Binder notebook: an antibody Fv against an MmcQ/YjbR family DNA-binding protein

Target, MmcQ/YjbR family DNA-binding protein from *Rhizobium*: MTDEDLISLALCLPEAAENSHFGTRDFRVRGKIFMTLPGPDFCVVKLTPDQQQMALATMPGDIMAVPGGWGLKGFARLFHHDADHETIRSLVQRAWRNVAPKSMALPEGSAPCRLRRSAANRPHNPRNRRARHHSR
Starting antibody Fv, VH and VL: VH: QVQLQESGPGLVKPSETLSLTCTVSGYSITSGGMWNWIRQPFGKGLEWMGYINYSGSTNFNPSLKNRVTISRDTSKNQFSLKLSSVTAADTAVYYCARTNPYGLMDYWGQGTTVTVSS VL: DIQMTQSPSSLSASVGDRVTITCRASQDADYEFNWYQQKPGKAPKLLIYYLDVLHSGVPSRFSGSGSGTDYTFTISSLQPEDIATYFCQQKSENTATFGGGTKLEIK

This is the structural model for those sequences.
Amino acid sequence: MTDEDLISLALCLPEAAENSHFGTRDFRVRGKIFMTLPGPDFCVVKLTPDQQQMALATMPGDIMAVPGGWGLKGFARLFHHDADHETIRSLVQRAWRNVAPKSMALPEGSAPCRLRRSAANRPHNPRNRRARHHSR
Amino acid sequence: QVQLQESGPGLVKPSETLSLTCTVSGYSITSGGMWNWIRQPFGKGLEWMGYINYSGSTNFNPSLKNRVTISRDTSKNQFSLKLSSVTAADTAVYYCARTNPYGLMDYWGQGTTVTVSS
Amino acid sequence: DIQMTQSPSSLSASVGDRVTITCRASQDADYEFNWYQQKPGKAPKLLIYYLDVLHSGVPSRFSGSGSGTDYTFTISSLQPEDIATYFCQQKSENTATFGGGTKLEIK
């Protein structure tokens, strides 16, 4: 999954919005961060400790705990360039659920989310028409 | 490759305004990132002073907030620092630096020394 | 806002030694924690970001760790080219704070 696909996935969640903290891109619901992009190789998702342990056990190589106390709180590095797309979708949705108000409806995938234009830079290859656009 | 270069007077009198310019090549300052000023008094640590980002928004170190202004000239691909009411405590090497879209301070200028002296 | 206490302020060690530098933040670090190397007369260079991730081209002898308010930077086997001043940095939402620095010299 590309960074663009991951960002689209996160922004399709109810009331999800892109922001930043000192230049590091983050994704929030009601001001609370559920995912960040702190470097080119992985994203960080805000899982619970139990969710993190399950993911570490079932998806070796796709995920690792963030070092130190953040890892003990369940924060996890997700190697989204190599991981299965449904695995990424599930973990990002769980992270959103962990910080979103309990009254807010869970995403069901019943209506396709449209990409919203954001401050994030979108790669454009002039030799490649919109083929980078995922179609399902 | 992205390059940053500081320029401006090396000597400033007390109570005056210190003014520096950073010229950026290899990357447009409106395409992304945050454009920072950092200073280092001789033999001392680094102090982040503030940034101007690609959209023109600014943030400053609270300890300097009332004295610092950061601006840009997008047509020259430059951003600038003004520090008012300087004293000898403002004598330092001044660096400009880019924070990239991942939040990493990856490119720095070589630094320019500014001495505040009568 | 955030105050950083970096220790020691200076350190002498022999080639091959394990070197440890610490930073203590006045608040729990909810934001990225980074380490920089500054060689004499040069601008700082990013070594480690997001606690323990090595920046491109940084040798594996460098590492970072920490949690809560306490963070460490380690050189597993000191080399002659590691003579520098090392700085920690913590980022908040809209600001950044550097530690006071550790000047590292070879015995």
């Amino acid at each position: 999954m590309t960074d663009e696909d991951l960002i689209s996935l996160a922004l399709c969640l109810p009331e999800a919005a892109e922001n930043s903290h000192f230049g590091t891109r983050d994704f929030r619901v009601r001001g609370k961060i559920f995912m960040t992009l702190p470097g080119p190789d992985f994203c960080v998702v805000k899982l619970t400790p139990d969710q993190q342990q399950m993911a570490l056990a079932t998806m070796p190589g796709d995920i690792m705990a963030v070092p130190g106390g953040w890892g003990l709180k369940g924060f996890a590095r997700l190697f989204h360039h190599d991981a299965d797309h449904e695995t990424i979708r599930s973990l990002v949705q769980r992270a959103w659920r962990n910080v979103a108000p309990k009254s807010m409806a869970l995403p069901e995938g019943s209506a396709p989310c449209r990409l919203r234009r954001s401050a994030a830079n979108r790669p454009h290859n002039p030799r490649n028409r919109r083929a980078r656009h995922h179609s399902r | 490759q992205v390059q940053l270069q500081e320029s401006g007077p090396g000597l400033v009198k007390p109570s005056e305004t210190l003014s520096l310019t950073c010229t950026v090549s290899g990357y447009s300052i409106t395409s992304g990132g945050m454009w920072n000023w950092i200073r280092q008094p001789f033999g001392k640590g680094l102090e982040w002073m503030g940034y101007i980002n690609y959209s023109g928004s600014t943030n400053f170190n609270p300890s300097l907030k009332n004295r610092v202004t950061i601006s840009r000239d997008t047509s020259k691909n430059q951003f600038s620092l003004k520090l008012s009411s300087v004293t000898a405590a403002d004598t330092a090497v001044y660096y400009c630096a880019r924070t990239n879209p991942y939040g990493l301070m990856d490119y720095w200028g070589q630094g320019t020394t500014v001495t505040v002296s009568s | 806002d955030i105050q950083m206490t970096q220790s020691p302020s200076s350190l002498s060690a022999s080639v091959g030694d394990r070197v440890t530098i610490t930073c203590r933040a006045s608040q729990d670090a909810d934001y990225e924690f980074n380490w920089y190397q500054q060689k004499p007369g040069k601008a700082p260079k990013l070594l480690i970001y997001y606690l323990d991730v090595l920046h491109s081209g940084v040798p594996s002898r460098f590492s970072g760790s920490g949690s809560g308010t306490d963070y460490t930077f380690t050189i597993s086997s000191l080399q002659p080219e590691d003579i520098a001043t090392y700085f920690c940095q913590q980022k908040s939402e809209n600001t950044a704070t550097f530690g006071g620095g550790t000047k590292l010299e070879i015995k």

The structures here are computed models, and the effect of each substitution was inferred by comparing how a structure prediction model scored the interfaces, so nothing below was measured. Residues are numbered sequentially along each chain.

1. The first variant carried two substitutions, VH Pro101 to Asn in CDR-H3 and VL Thr95 to Ser in CDR-L3. Pro101 had lightly touched the target's Gly23 and Arg25, and Thr95 had lightly touched its Phe22. Set against the starting design, the pair was predicted to outperform it, and it became the working design. Asn101 and Ser95 kept the same light contacts as the residues they replaced, so the contacts do not explain the gain, nor do they show which substitution mattered.

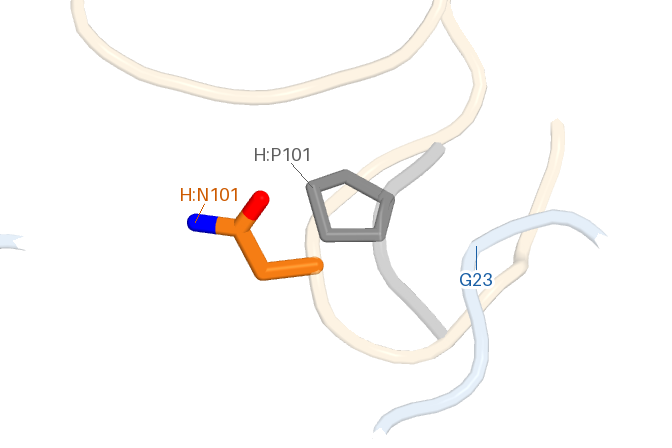
VH Pro101 to Asn near the target's Gly23, with the old side chain in gray, the new one in orange and the target in blue. Each close-up shows one of several predicted models, with close polar atoms joined by dashes; the description keeps to bonds found in a majority of the models.

2. The next substitution was VH Thr99 to Ser, in CDR-H3. Thr99 had packed against the target's Phe22. With Ser99 in place, binding to the target was expected to decrease relative to the working design, which was kept. Ser99 made only slight contact with Phe22. The likely reason is the lost methyl group: serine offers less nonpolar surface to an aromatic ring.

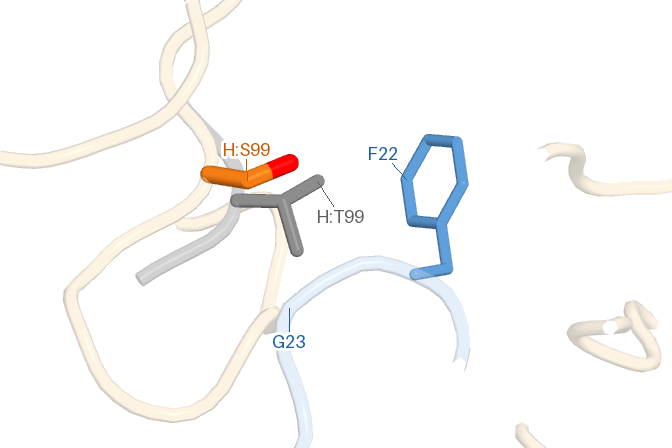
VH Thr99 to Ser beside the target's Phe22 and Gly23.

3. VH Gly103 to Gln was tried in CDR-H3. Gly103 had no side chain to offer, but its backbone hydrogen-bonded to the backbone of the target's Gly23. The short version for Gly103 to Gln: much worse binding was predicted, and the working design stood. The model could not place Gln103 reliably, so no new contacts can be read. A long side chain probably had little room where the two backbones met.

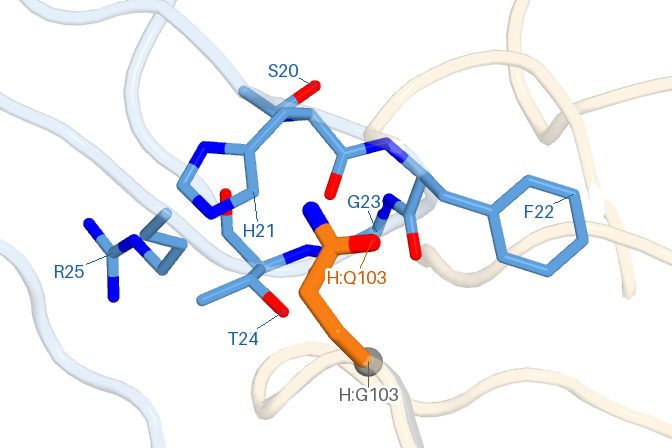
VH Gly103 to Gln, with the variant laid onto the earlier design's pose, near the target's Ser20, His21, Phe22, Gly23, Thr24 and Arg25.

4. Two substitutions came together here, VH Gly103 to Ser and VL Asp30 to Met, the latter in CDR-L1. Gly103 still held its backbone bond to the target's Gly23, while Asp30 only grazed Trp70. The predicted binding outlook for the pair was strongly negative, and the working design was unchanged. Neither new residue was placed with confidence. Even serine's small side chain may have been too much at 103, though Met30 could have shared in the loss.

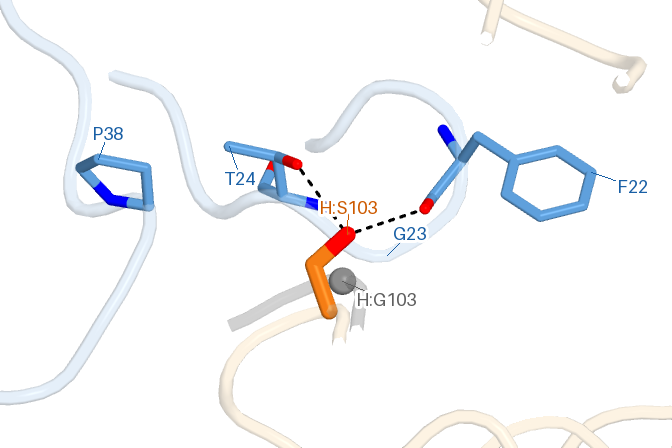
VH Gly103 to Ser near the target's Phe22, Gly23, Thr24 and Pro38.

5. VH Gly103 to Pro followed as a single substitution, again at the residue whose backbone bonded to that of the target's Gly23. Judged against the working design, this variant's predicted hold on the target was far looser, and it was not carried forward. The position of Pro103 was too uncertain to assign contacts. Proline brings a rigid ring where glycine has only hydrogen, which plausibly disturbed the close backbone pairing.

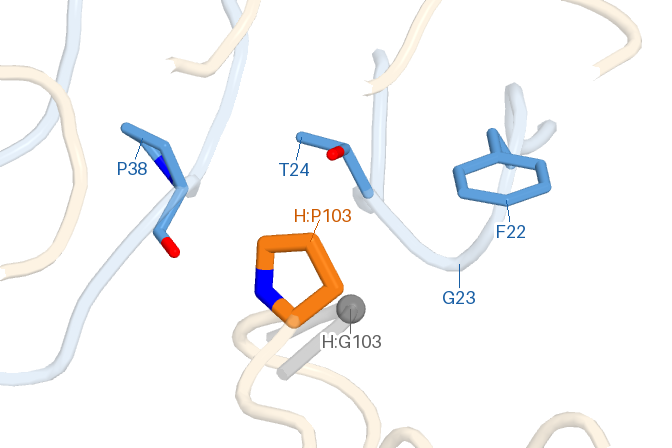
VH Gly103 to Pro near the target's Phe22, Gly23, Thr24 and Pro38.

6. This variant joined VH Tyr102 to Gly, in CDR-H3, with VL Tyr49 to Lys, in the framework. Tyr102 had hydrogen-bonded to the target's Asp3, bonded through its backbone to Thr24, and packed along Leu37, Pro38, Gly39 and Pro40; Tyr49 had lightly touched the last three. Set against the working design, the pair was predicted to fall far short, so it was dropped. Gly102 kept only the backbone bond to Thr24, and Lys49 made no lasting contact. The pose shifted: VL Tyr31 left His21 for Thr36 and Val66, VL Glu32 bonded to His21, and VL Tyr50 lost Val44. Losing the aromatic ring of Tyr102 probably cost much, but Lys49 may have contributed.

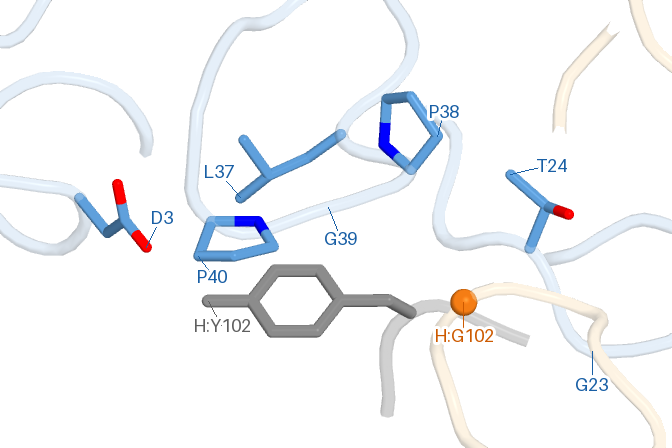
VH Tyr102 to Gly near the target's Asp3, Gly23, Thr24, Leu37, Pro38, Gly39 and Pro40.

7. VH Thr99 to Val returned to the CDR-H3 residue that packed against the target's Phe22. For this variant, binding to the target was expected to increase relative to the working design, and it was carried forward. Val99 still packed on Phe22, while VL Tyr31 lost its packing on His21. Valine is close to threonine in size but has a methyl group in place of the hydroxyl, and that wholly nonpolar surface probably suited Phe22 better.

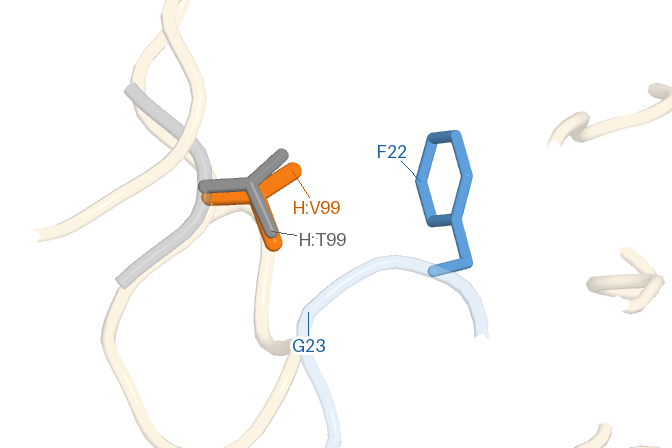
VH Thr99 to Val beside the target's Phe22 and Gly23.

8. VH Tyr54 to Asp, in CDR-H2, was paired with VH Gly103 to Ala. Tyr54 had no lasting contact with the target; Gly103 still had its backbone bond to Gly23. The short version for the pair: far worse binding was predicted, and the working design stayed. Asp54 also made no lasting contact. Ala103 packed on Gly23 and Thr24, but the backbone bond was gone, the pose shifted, and VH Tyr102 lost both its backbone bond to Thr24 and its packing on Pro38. Even one methyl group at 103 may have pushed the loop away, although Asp54 cannot be ruled out as a contributor.

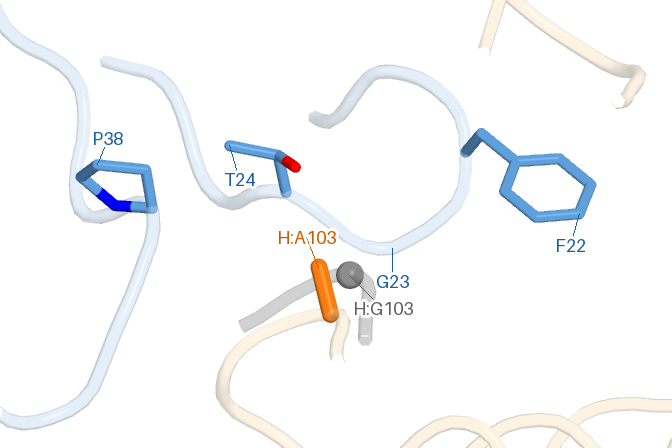
VH Gly103 to Ala near the target's Phe22, Gly23, Thr24 and Pro38.

9. VH Tyr102 to Lys came with VL Ser95 to Tyr. Tyr102 had its hydrogen bond to the target's Asp3, its backbone bond to Thr24 and its packing from Leu37 to Pro40; Ser95 had merely brushed Phe22. The predicted binding outlook was strongly negative, and the variant was set aside. Lys102 formed a salt bridge with Asp3 and a side-chain hydrogen bond to the backbone of Gly39, while Tyr95 still only brushed Phe22. VL Tyr49 gained packing on Pro40, and VH Met34 lost its packing on Gly23. The new charge pair probably did not repay the loss of the tyrosine ring, though Tyr95 leaves some doubt.

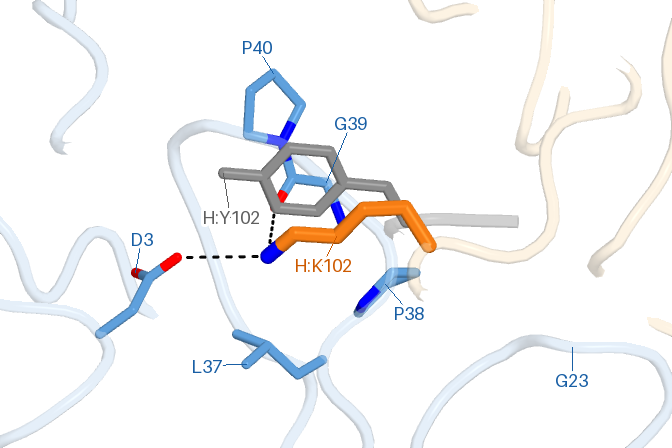
VH Tyr102 to Lys near the target's Asp3, Gly23, Leu37, Pro38, Gly39 and Pro40.

10. VH Gly103 to Thr was combined with VL Tyr31 to Ile, in CDR-L1. Gly103 had its backbone bond to the target's Gly23, and Tyr31 touched Trp70 lightly. Judged against the working design, the pair's predicted hold on the target was far looser, and it went no further. Neither new side chain could be located dependably. Threonine's branched side chain may have crowded the backbone contact, but this pair says little about isoleucine at 31.

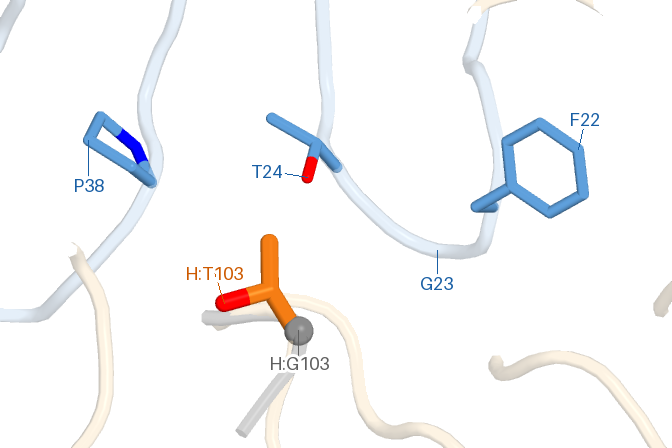
VH Gly103 to Thr near the target's Phe22, Gly23, Thr24 and Pro38.

11. VL Asp30 to Gly was tested alone in CDR-L1, where Asp30 had packed against the target's Trp70. Set against the working design, the variant was predicted to match it, so the working design was kept. Gly30 barely reached Trp70. In this pose, Asp30's packing seems to have been worth little.

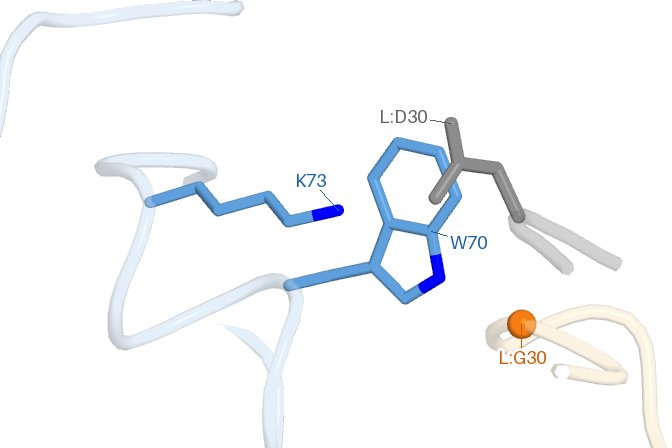
VL Asp30 to Gly near the target's Trp70 and Lys73.

12. Two neighbors in CDR-H3 changed together, VH Gly103 to Ser and VH Leu104 to Ala. Gly103 held the backbone bond to the target's Gly23, and Leu104 lightly touched Pro38. Binding to the target was expected to decrease greatly relative to the working design, which remained in place. The model was unsure of both new residues. Added bulk at 103 is again a likely cause, but the smaller side chain at 104 may also have mattered.

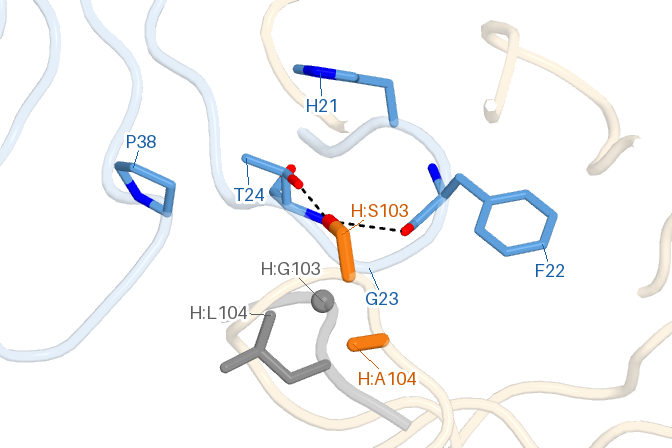
VH Gly103 to Ser and Leu104 to Ala near the target's His21, Phe22, Gly23, Thr24 and Pro38.

13. VH Met34 to Leu, in CDR-H1, was joined by VL Val53 to Met, in CDR-L2. Met34 had packed on the target's Phe22 and Gly23, and Val53 on Phe42. The short version for the pair: better binding was predicted, and it became the working design. Leu34 and Met53 packed on the same residues as before. VL Tyr49 added packing on Phe42, while VL Tyr50 lost its backbone bond to Arg77. Both new side chains were nonpolar, as suits these aromatic neighbors, but their separate effects are unknown.

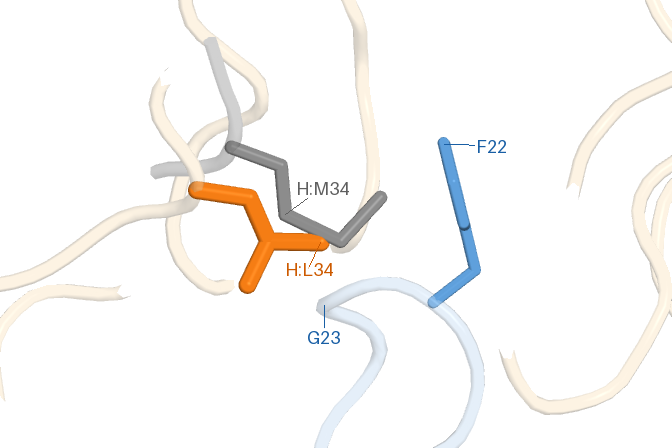
VH Met34 to Leu beside the target's Phe22 and Gly23.

14. VL Tyr31 to Gly, in CDR-L1, came with VL Leu51 to Val, in CDR-L2. Tyr31 had packed on the target's His21, and Leu51 on Pro67. The predicted binding outlook was positive, and this pair was carried forward. Gly31 only skimmed Val66 and Pro67, while Val51 still packed on Pro67. The pose shifted: VL Asp28 hydrogen-bonded through its side chain to the backbone of Gly69, VL Ser67 packed on Pro67, and VL Tyr50 lost Val44. Less bulk at 31 and 51 may have let the light chain settle closer to this loop.

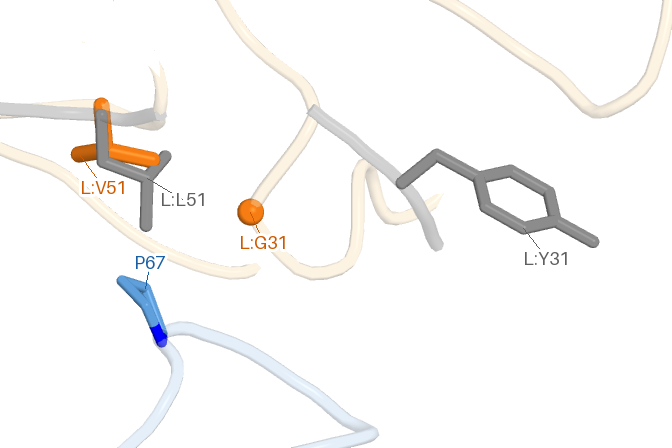
VL Tyr31 to Gly and Leu51 to Val near the target's Pro67, with the old binder laid onto the new pose.

15. VL Asp30 to Lys was paired with VL Met53 to Val. In the new pose, Asp30 packed on the target's Trp70 and its side chain hydrogen-bonded to the backbone of Gly69 and Trp70; Met53 packed on Asp41 and Phe42. Judged against the working design, the pair's predicted hold was looser, and it was not adopted. Lys30 kept only the packing on Trp70, and Val53 only that on Phe42. The pose shifted again. VL Glu32 bonded to His21 and VL Tyr50 regained Val44, but VL Asp28 lost its bond to Gly69, and VL Tyr49 lost Pro40 and its bond to Asp41. The lost hydrogen bonds probably outweighed the gains, with the blame shared between the two substitutions.

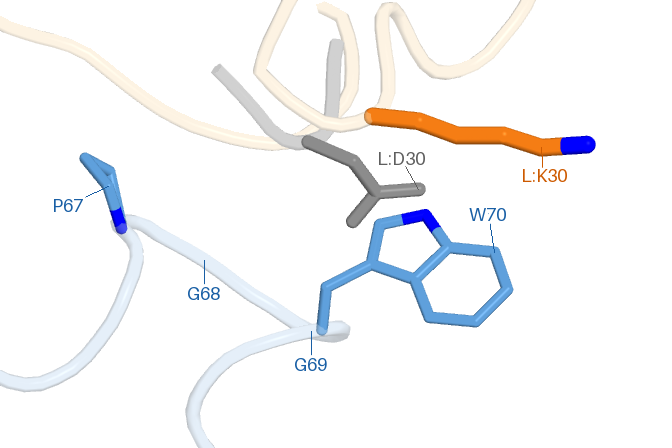
VL Asp30 to Lys near the target's Pro67, Gly68, Gly69 and Trp70.

The variant from paragraph 14 therefore finished as the best design, with a large predicted improvement over the start. It carried VH Leu34, Val99 and Asn101, and VL Gly31, Val51, Met53 and Ser95.

Final design, VH and VL: VH: QVQLQESGPGLVKPSETLSLTCTVSGYSITSGGLWNWIRQPFGKGLEWMGYINYSGSTNFNPSLKNRVTISRDTSKNQFSLKLSSVTAADTAVYYCARVNNYGLMDYWGQGTTVTVSS VL: DIQMTQSPSSLSASVGDRVTITCRASQDADGEFNWYQQKPGKAPKLLIYYVDMLHSGVPSRFSGSGSGTDYTFTISSLQPEDIATYFCQQKSENSATFGGGTKLEIK

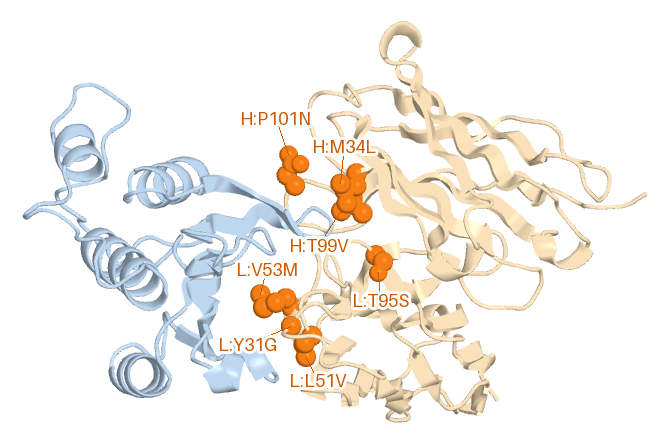
The whole final complex, with the target in pale blue, the binder in pale orange and the side chains that differ from the start as orange spheres.

For this target, the predictions favored a heavy chain built around Phe22 and Gly23. VH 103 was best left as glycine: glutamine and proline each failed alone, and serine, alanine and threonine failed in combinations. VH 99 called for a compact, nonpolar side chain against Phe22, with valine ahead of threonine and threonine ahead of serine. VH 102 appeared to need tyrosine, which reached Asp3 and covered the stretch from Leu37 to Pro40; glycine and lysine both did far worse, though never alone. Leucine served well at VH 34, beside Phe22.

On the light chain, the predictions favored nonpolar side chains at 51, against Pro67, and at 53, against Phe42, where methionine looked better than valine, though only in paired changes. Glycine at 31 was favored together with Val51. Aspartate at 30 could be spared in an earlier pose, but in the final one it bonded to the loop at Gly69 and Trp70, and lysine there is best avoided. Untested but present in the final model were VL Asp52, in a salt bridge with the target's Arg77, and VL Lys91 and Glu93, around Phe22; these contacts seem sensible to keep.